# Exploring a minibinder's interface with a DUF1232 protein

The target is a bacterial DUF1232 domain-containing protein.

Target sequence: MTMKVTFNLSDGDLKYFRKIMREVRERHKSSSEDAIVGAARELIASVAATSVPDFITERIQKLSQLIDMLEDHEWALAGRDRERVVRGMAYFAEPDDMIPDKVPVLGFLDDAIMVELVVTELKHELEAYEDFCTYRENQEKRFGREADEATREEWLSARRRSLHQRMRRRRSRRSSRASSAPHKSPISLW

Starting binder: SEAEEEEERFLRRFYRKKKKIEDRMFALERAGEDTEATQREANRLIKLSISLMRDYREFFRRRRQ

All structures and effects on binding are computed, not measured.

## Variant 1

The binder takes three replacements: aspartate 34 to asparagine in the loop, and threonine 38 to serine and serine 49 to glycine in helix 2. Asp34 and Thr38 graze the target's Lys4 and Met3, respectively, while Ser49 rests against its Leu106.

Relative to the starting design, the set is predicted to benefit binding, so it becomes the template, the best design so far and the basis for further changes. Asn34 hydrogen-bonds to the backbone of target Thr2 and Lys4 and lies against Met3, while binder Arg57 gains a salt bridge to target Asp110. Ser38 and Gly49 make only faint contact. The new bonds may explain the gain, though no replacement is tested alone.

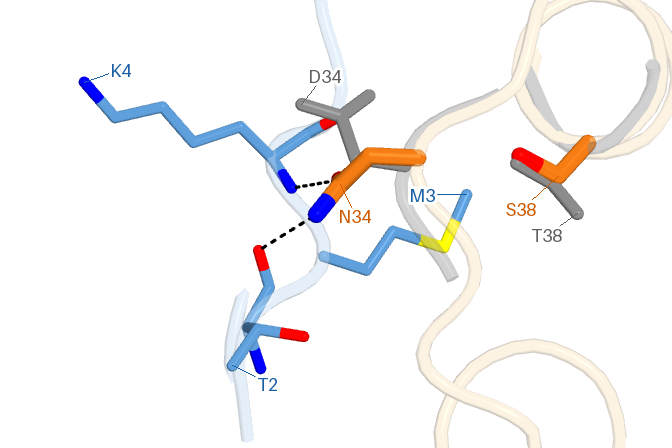
Aspartate 34 to asparagine and threonine 38 to serine, with old side chains gray, new ones orange, and target Thr2, Met3 and Lys4 blue. The close-ups each come from a single predicted structure, whose polar contacts are dashed; the text follows the consensus of the predictions, so the two can differ.

## Variant 2

Arginine 61 to glutamate reverses a charge in helix 2, where the arginine has no lasting contact with the target.

The replacement appears detrimental to modelled binding and is dropped. Glu61 sits near the target's Asp101, and binder Arg57 loses its bonds to target Tyr16 and Asp110, pairing with Glu23 instead. Repulsion between the acids may unsettle this region.

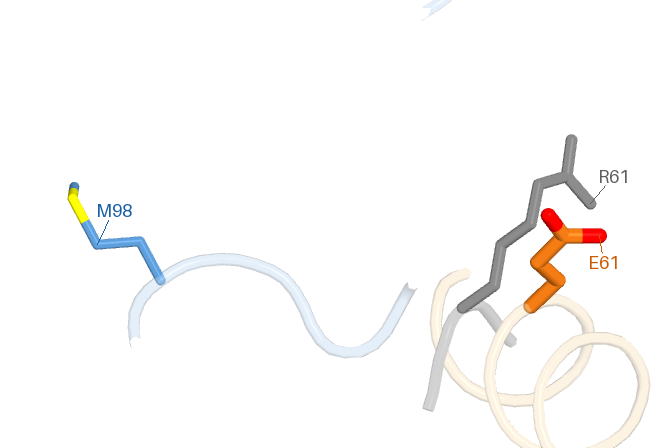
Arginine 61 to glutamate, shown with target Met98.

## Variant 3

In helix 1, the replacement is glutamate 29 to asparagine. Glu29 touches the target's Pro53 and Asp54 and hydrogen-bonds to the Asp54 backbone, bringing two negative charges close.

Swapping in asparagine is expected to make a stronger binder, and it joins the template. Asn29 keeps those contacts, and binder Glu22 gains a hydrogen bond to the backbone of target Val105. A neutral amide probably helps by preserving the fit without the repulsion.

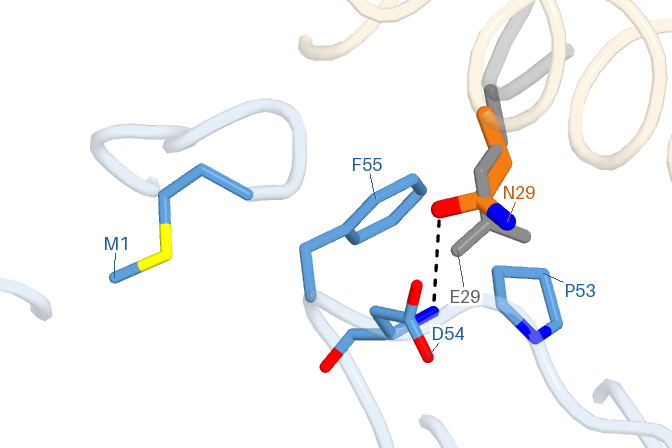
Glutamate 29 to asparagine beside target Pro53, Asp54 and Phe55.

## Variant 4

This variant combines phenylalanine 26 to arginine in helix 1 with arginine 54 to valine and tyrosine 56 to aspartate in helix 2. Phe26 covers the target's Ser51, Val52 and Pro53. Arg54 pairs with its Asp13 and touches Tyr16, and Tyr56 lies on its Ile99, Pro100 and Val103.

The computed verdict is a large loss, so the template stays. Arg26 and Asp56 hardly reach the target, and Val54 keeps the Tyr16 contact without the salt bridge. Putting charges in place of aromatic rings on mostly nonpolar patches is a likely cost, as is the missing ion pair.

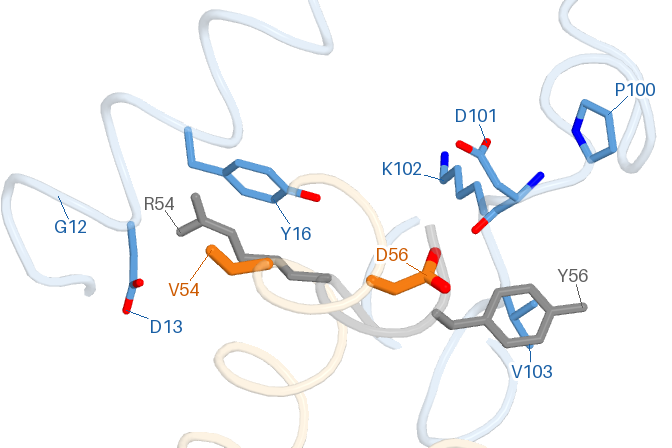
Tyrosine 56 to aspartate and arginine 54 to valine, with target Asp13, Tyr16, Pro100 and Val103.

## Variant 5

The replacements are methionine 25 to tyrosine in helix 1, and isoleucine 50 to valine and methionine 53 to tryptophan in helix 2. On the target, Met25 meets Phe55 and Leu106, Ile50 meets Phe17 and Ile113, and Met53 meets Val103, Leu106 and Asp110.

Predicted binding heads sharply downward, and none is kept. Tyr25 adds contacts, but Val50 no longer reaches Ile113. Trp53 hydrogen-bonds to Asp110 and trades Val103 and Leu106 for the target's Tyr16, Phe17 and Ile20. Binder Glu22 also loses hold of target Val105, suggesting that the larger rings disturb the fit.

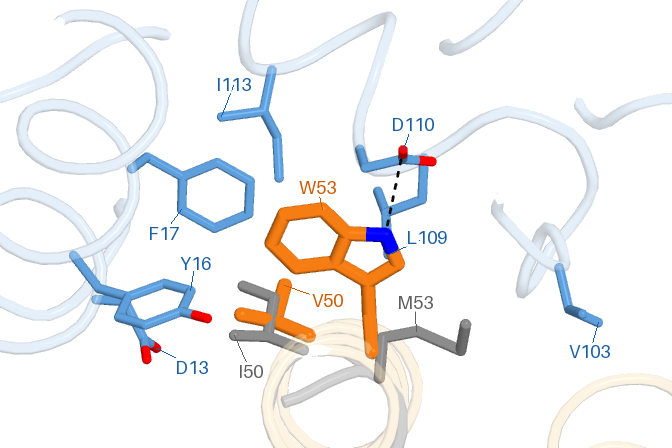
Methionine 53 to tryptophan and isoleucine 50 to valine among target Tyr16, Phe17, Asp110 and Ile113.

## Variant 6

Helix 2 receives arginine 40 to alanine, lysine 47 to serine and methionine 53 to lysine. Arg40 has no consistent target partner, Lys47 forms a salt bridge with target Asp13, and Met53 occupies the patch around target Leu106.

Compared with the template, this set is predicted to be very detrimental, and it is discarded. Ala40 and Ser47 make no lasting contact. Lys53 pairs with target Asp110 and bonds to the Leu106 backbone, but binder Phe14, Lys18 and Met25 each lose an interaction. The new salt bridge may not repay the cost of placing a charge among nonpolar residues.

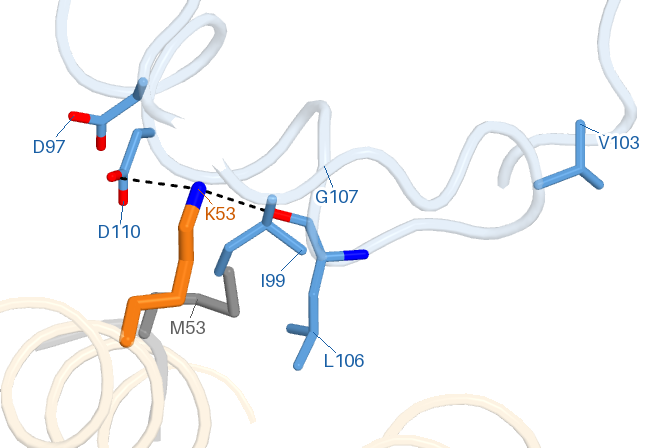
Methionine 53 to lysine near target Ile99, Leu106 and Asp110.

## Variant 7

Tyrosine 56 to leucine changes the helix 2 residue that spans the target's Ile99, Pro100 and Val103.

In the prediction, leucine appears harmful to binding, so tyrosine stays. Leu56 only brushes that target loop, and binder Lys18 and Glu22 lose hydrogen bonds to its backbone. Hydrophobicity alone seems insufficient, and the ring's reach and broad face probably matter.

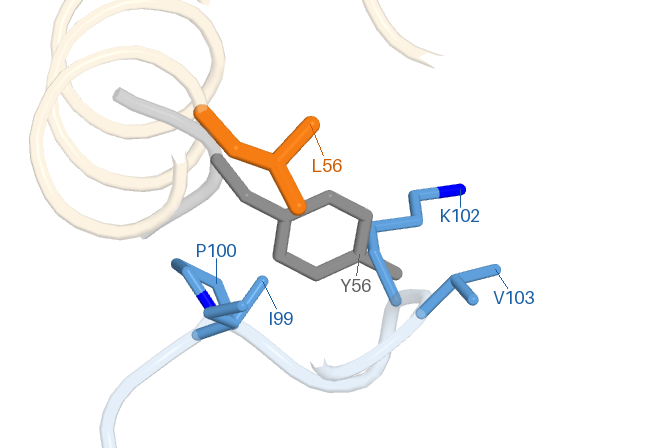
Tyrosine 56 to leucine beside target Ile99, Pro100, Lys102 and Val103.

## Variant 8

Glutamate 33 to phenylalanine in the loop accompanies alanine 42 to isoleucine and arginine 54 to methionine in helix 2. Glu33 skims the target's Met3, Ala42 touches its Val5, and Arg54 engages its Asp13 and Tyr16.

These swaps are expected to leave a much weaker binder and are not adopted. Phe33 and Ile42 both reach target Val5 and Phe55, but binder Met25 loses Phe55, and Met54 cannot form the Asp13 salt bridge. Crowding, the missing charge or both could be responsible.

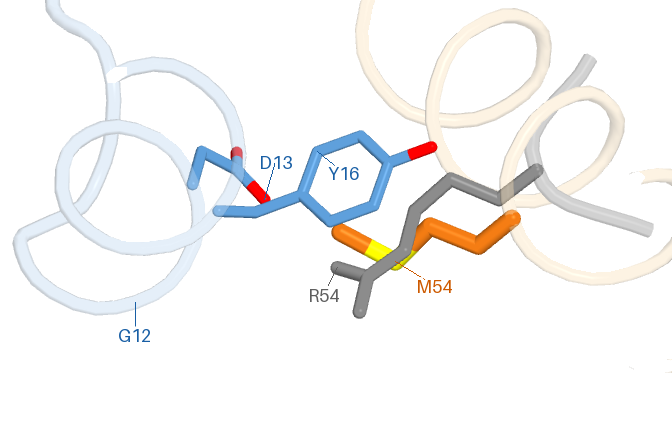
Arginine 54 to methionine with target Gly12, Asp13 and Tyr16.

## Variant 9

Here tyrosine 15 to phenylalanine in helix 1 joins methionine 53 to alanine and arginine 54 to lysine. Tyr15 has no stable target contact, whereas Met53 meets the target's Val103, Leu106 and Asp110, and Arg54 its Asp13 and Tyr16.

The modelled verdict is a heavy loss, leaving the template unchanged. Phe15 remains unengaged and Lys54 keeps arginine's partners, but Ala53 merely grazes target Tyr16. Lost methionine packing is the most plausible cause, although it is not isolated.

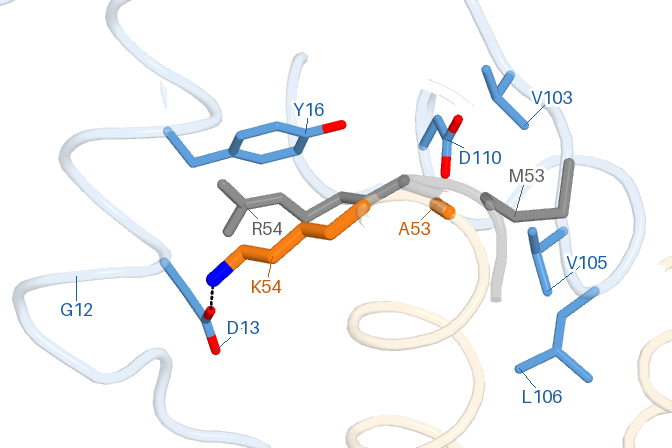
Methionine 53 to alanine and arginine 54 to lysine, with target Asp13, Tyr16, Leu106 and Asp110.

## Variant 10

Lysine 47 to serine now comes alone, at a helix 2 position that pairs with target Asp13.

Predicted binding shows no clear movement, and the template keeps lysine. Ser47 gives up the salt bridge, perhaps cheaply because binder Arg54 also pairs with Asp13. This suggests that variant 6 suffers mainly from its other replacements.

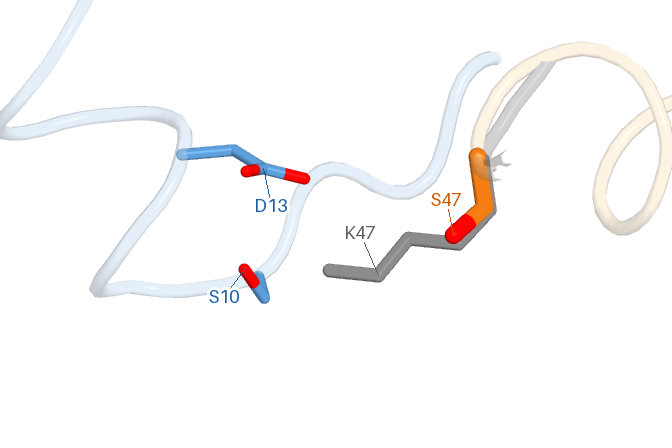
Lysine 47 to serine near target Ser10 and Asp13.

## Variant 11

Three positions return to their starting residues: asparagine 29 to glutamate, asparagine 34 to aspartate and serine 38 to threonine. Asn29 and Asn34 bond to the target backbone at Asp54 and Lys4, respectively, and Ser38 lightly touches its Met3.

Relative to the template, the reversal is predicted to be strongly detrimental and is rejected. Thr38 sits against Met3, but Glu29 again brings its charge close to Asp54, and Asp34 loses the backbone bond. Both changes plausibly contribute, and Gly49, still present, seems unable to sustain the earlier gains alone.

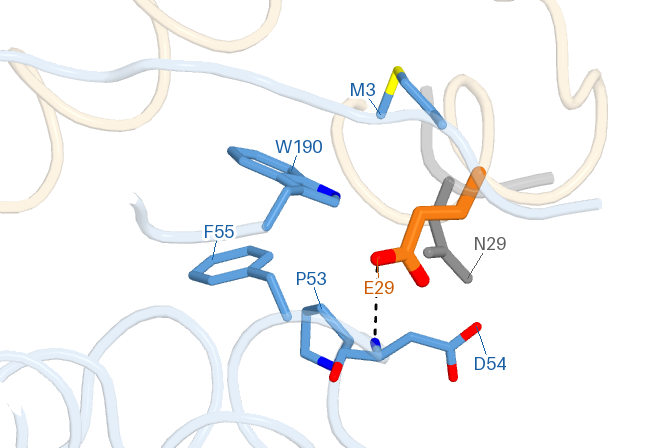
Asparagine 29 to glutamate beside target Pro53, Asp54 and Phe55.

## Variant 12

Glutamate 22 to threonine in helix 1 comes with alanine 42 to valine and arginine 57 to methionine in helix 2. Glu22 hydrogen-bonds to the backbone of target Val105 and Leu106, and Ala42 touches target Val5. Arg57 bonds to the target's Tyr16 and Asp110 and leans on Ile99.

The combination appears very damaging to computed binding and is set aside. Val42 adds contacts with target Met3 and Phe55, but Thr22 scarcely reaches its neighbours, and Met57 touches target Tyr16, Ile20 and Asp101 without polar bonds. Extra packing apparently cannot make up for the lost hydrogen bonds and salt bridge.

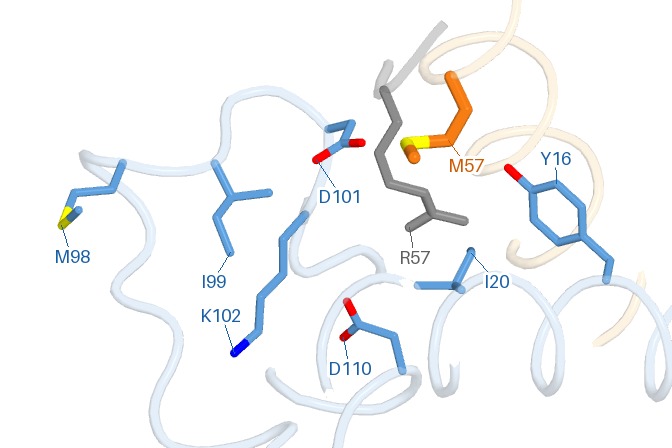
Arginine 57 to methionine among target Tyr16, Ile20, Ile99 and Asp110.

## Variant 13

Lysine 18 to alanine shortens a helix 1 side chain that lies along target Val103 and Leu106 and bonds to the Pro104 backbone.

Swapping in alanine is expected to give about as good a binder, and the template stays. Ala18 retains only Val103, and some nearby packing disappears. However, binder Tyr15 settles onto target Pro100, Lys102 and Val103, which may compensate.

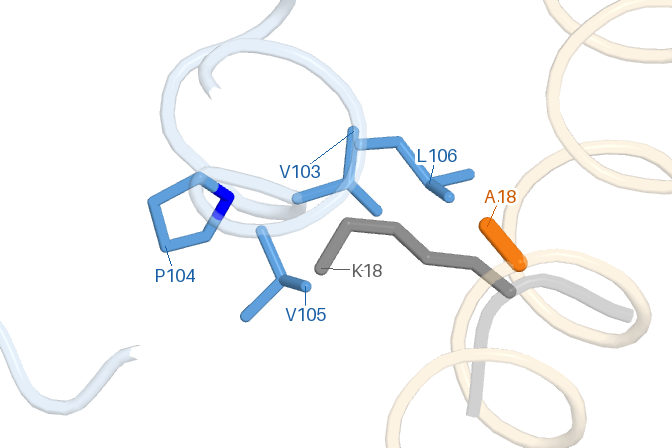
Lysine 18 to alanine alongside target Val103, Pro104, Val105 and Leu106.

## Variant 14

Helix 1 takes phenylalanine 26 to leucine and leucine 28 to tryptophan, while helix 2 takes asparagine 43 to histidine. Phe26 covers target Ser51 through Pro53, Leu28 touches target Met3, and Asn43 bonds to the target backbone at Thr6 and Asn8.

The predicted verdict is a loss, so none carries forward. Trp28 adds target Val5 and Phe55, but Leu26 loses Ser51, and His43 rests on target Phe7 without the backbone bonds. Those losses may outweigh the added surface.

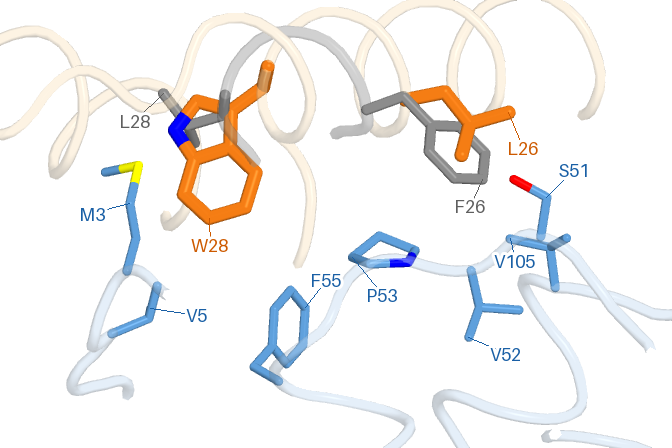
Phenylalanine 26 to leucine and leucine 28 to tryptophan, with target Met3, Val5, Pro53 and Phe55.

## Variant 15

Serine 38 to arginine lengthens a helix 2 residue that just brushes target Met3.

Modelled binding turns steeply downward, and serine stays. Arg38 lies against Met3, while binder Arg57 loses contact with target Ile99. These small changes do not explain so large a drop.

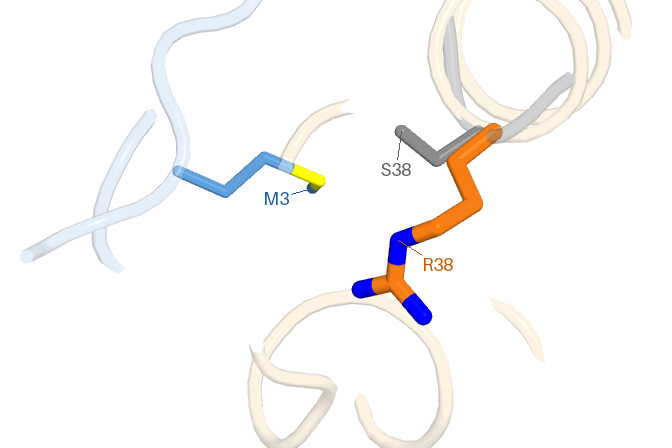
Serine 38 to arginine next to target Met3.

## What this target wants

The best design is variant 3, predicted to bind far better than the start, with a confidently modelled interface. It carries glutamate 29 to asparagine, aspartate 34 to asparagine, threonine 38 to serine and serine 49 to glycine.

Final binder: SEAEEEEERFLRRFYRKKKKIEDRMFALNRAGENTEASQREANRLIKLGISLMRDYREFFRRRRQ

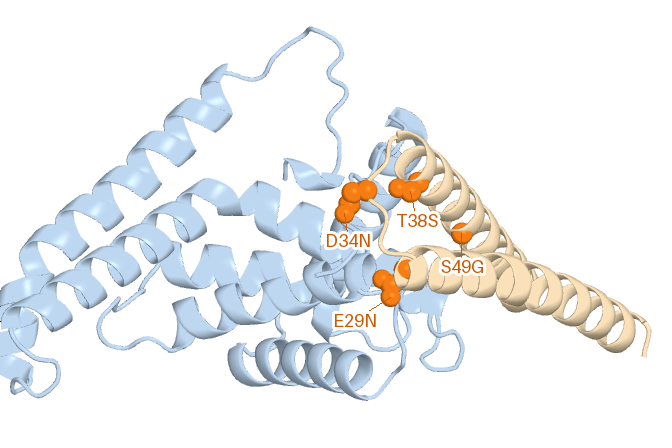
The final complex, with the target pale blue, the binder pale orange and side chains that differ from the start as orange spheres.

The predictions favor neutral hydrogen-bonding side chains against the target backbone: binder Asn29 beside target Asp54, and probably Asn34 and Asn43 along the target's N-terminal stretch. They also favor binder Tyr56 over leucine on the loop around target Pro100.

Combined replacements suggest, less certainly, keeping the binder's nonpolar Met25, Phe26, Ile50 and Met53, along with Glu22 for backbone bonds and positive charges at 54 and 57 facing target Asp13 and Asp110. Binder Lys18 and Lys47 each tolerate a smaller residue.

The predictions argue against acids at binder positions 29 and 61 and arginine at 38. Position 53 seems best suited to a flexible, medium-sized nonpolar side chain, since variants carrying a bulky, charged or tiny residue there are all predicted to bind much more weakly.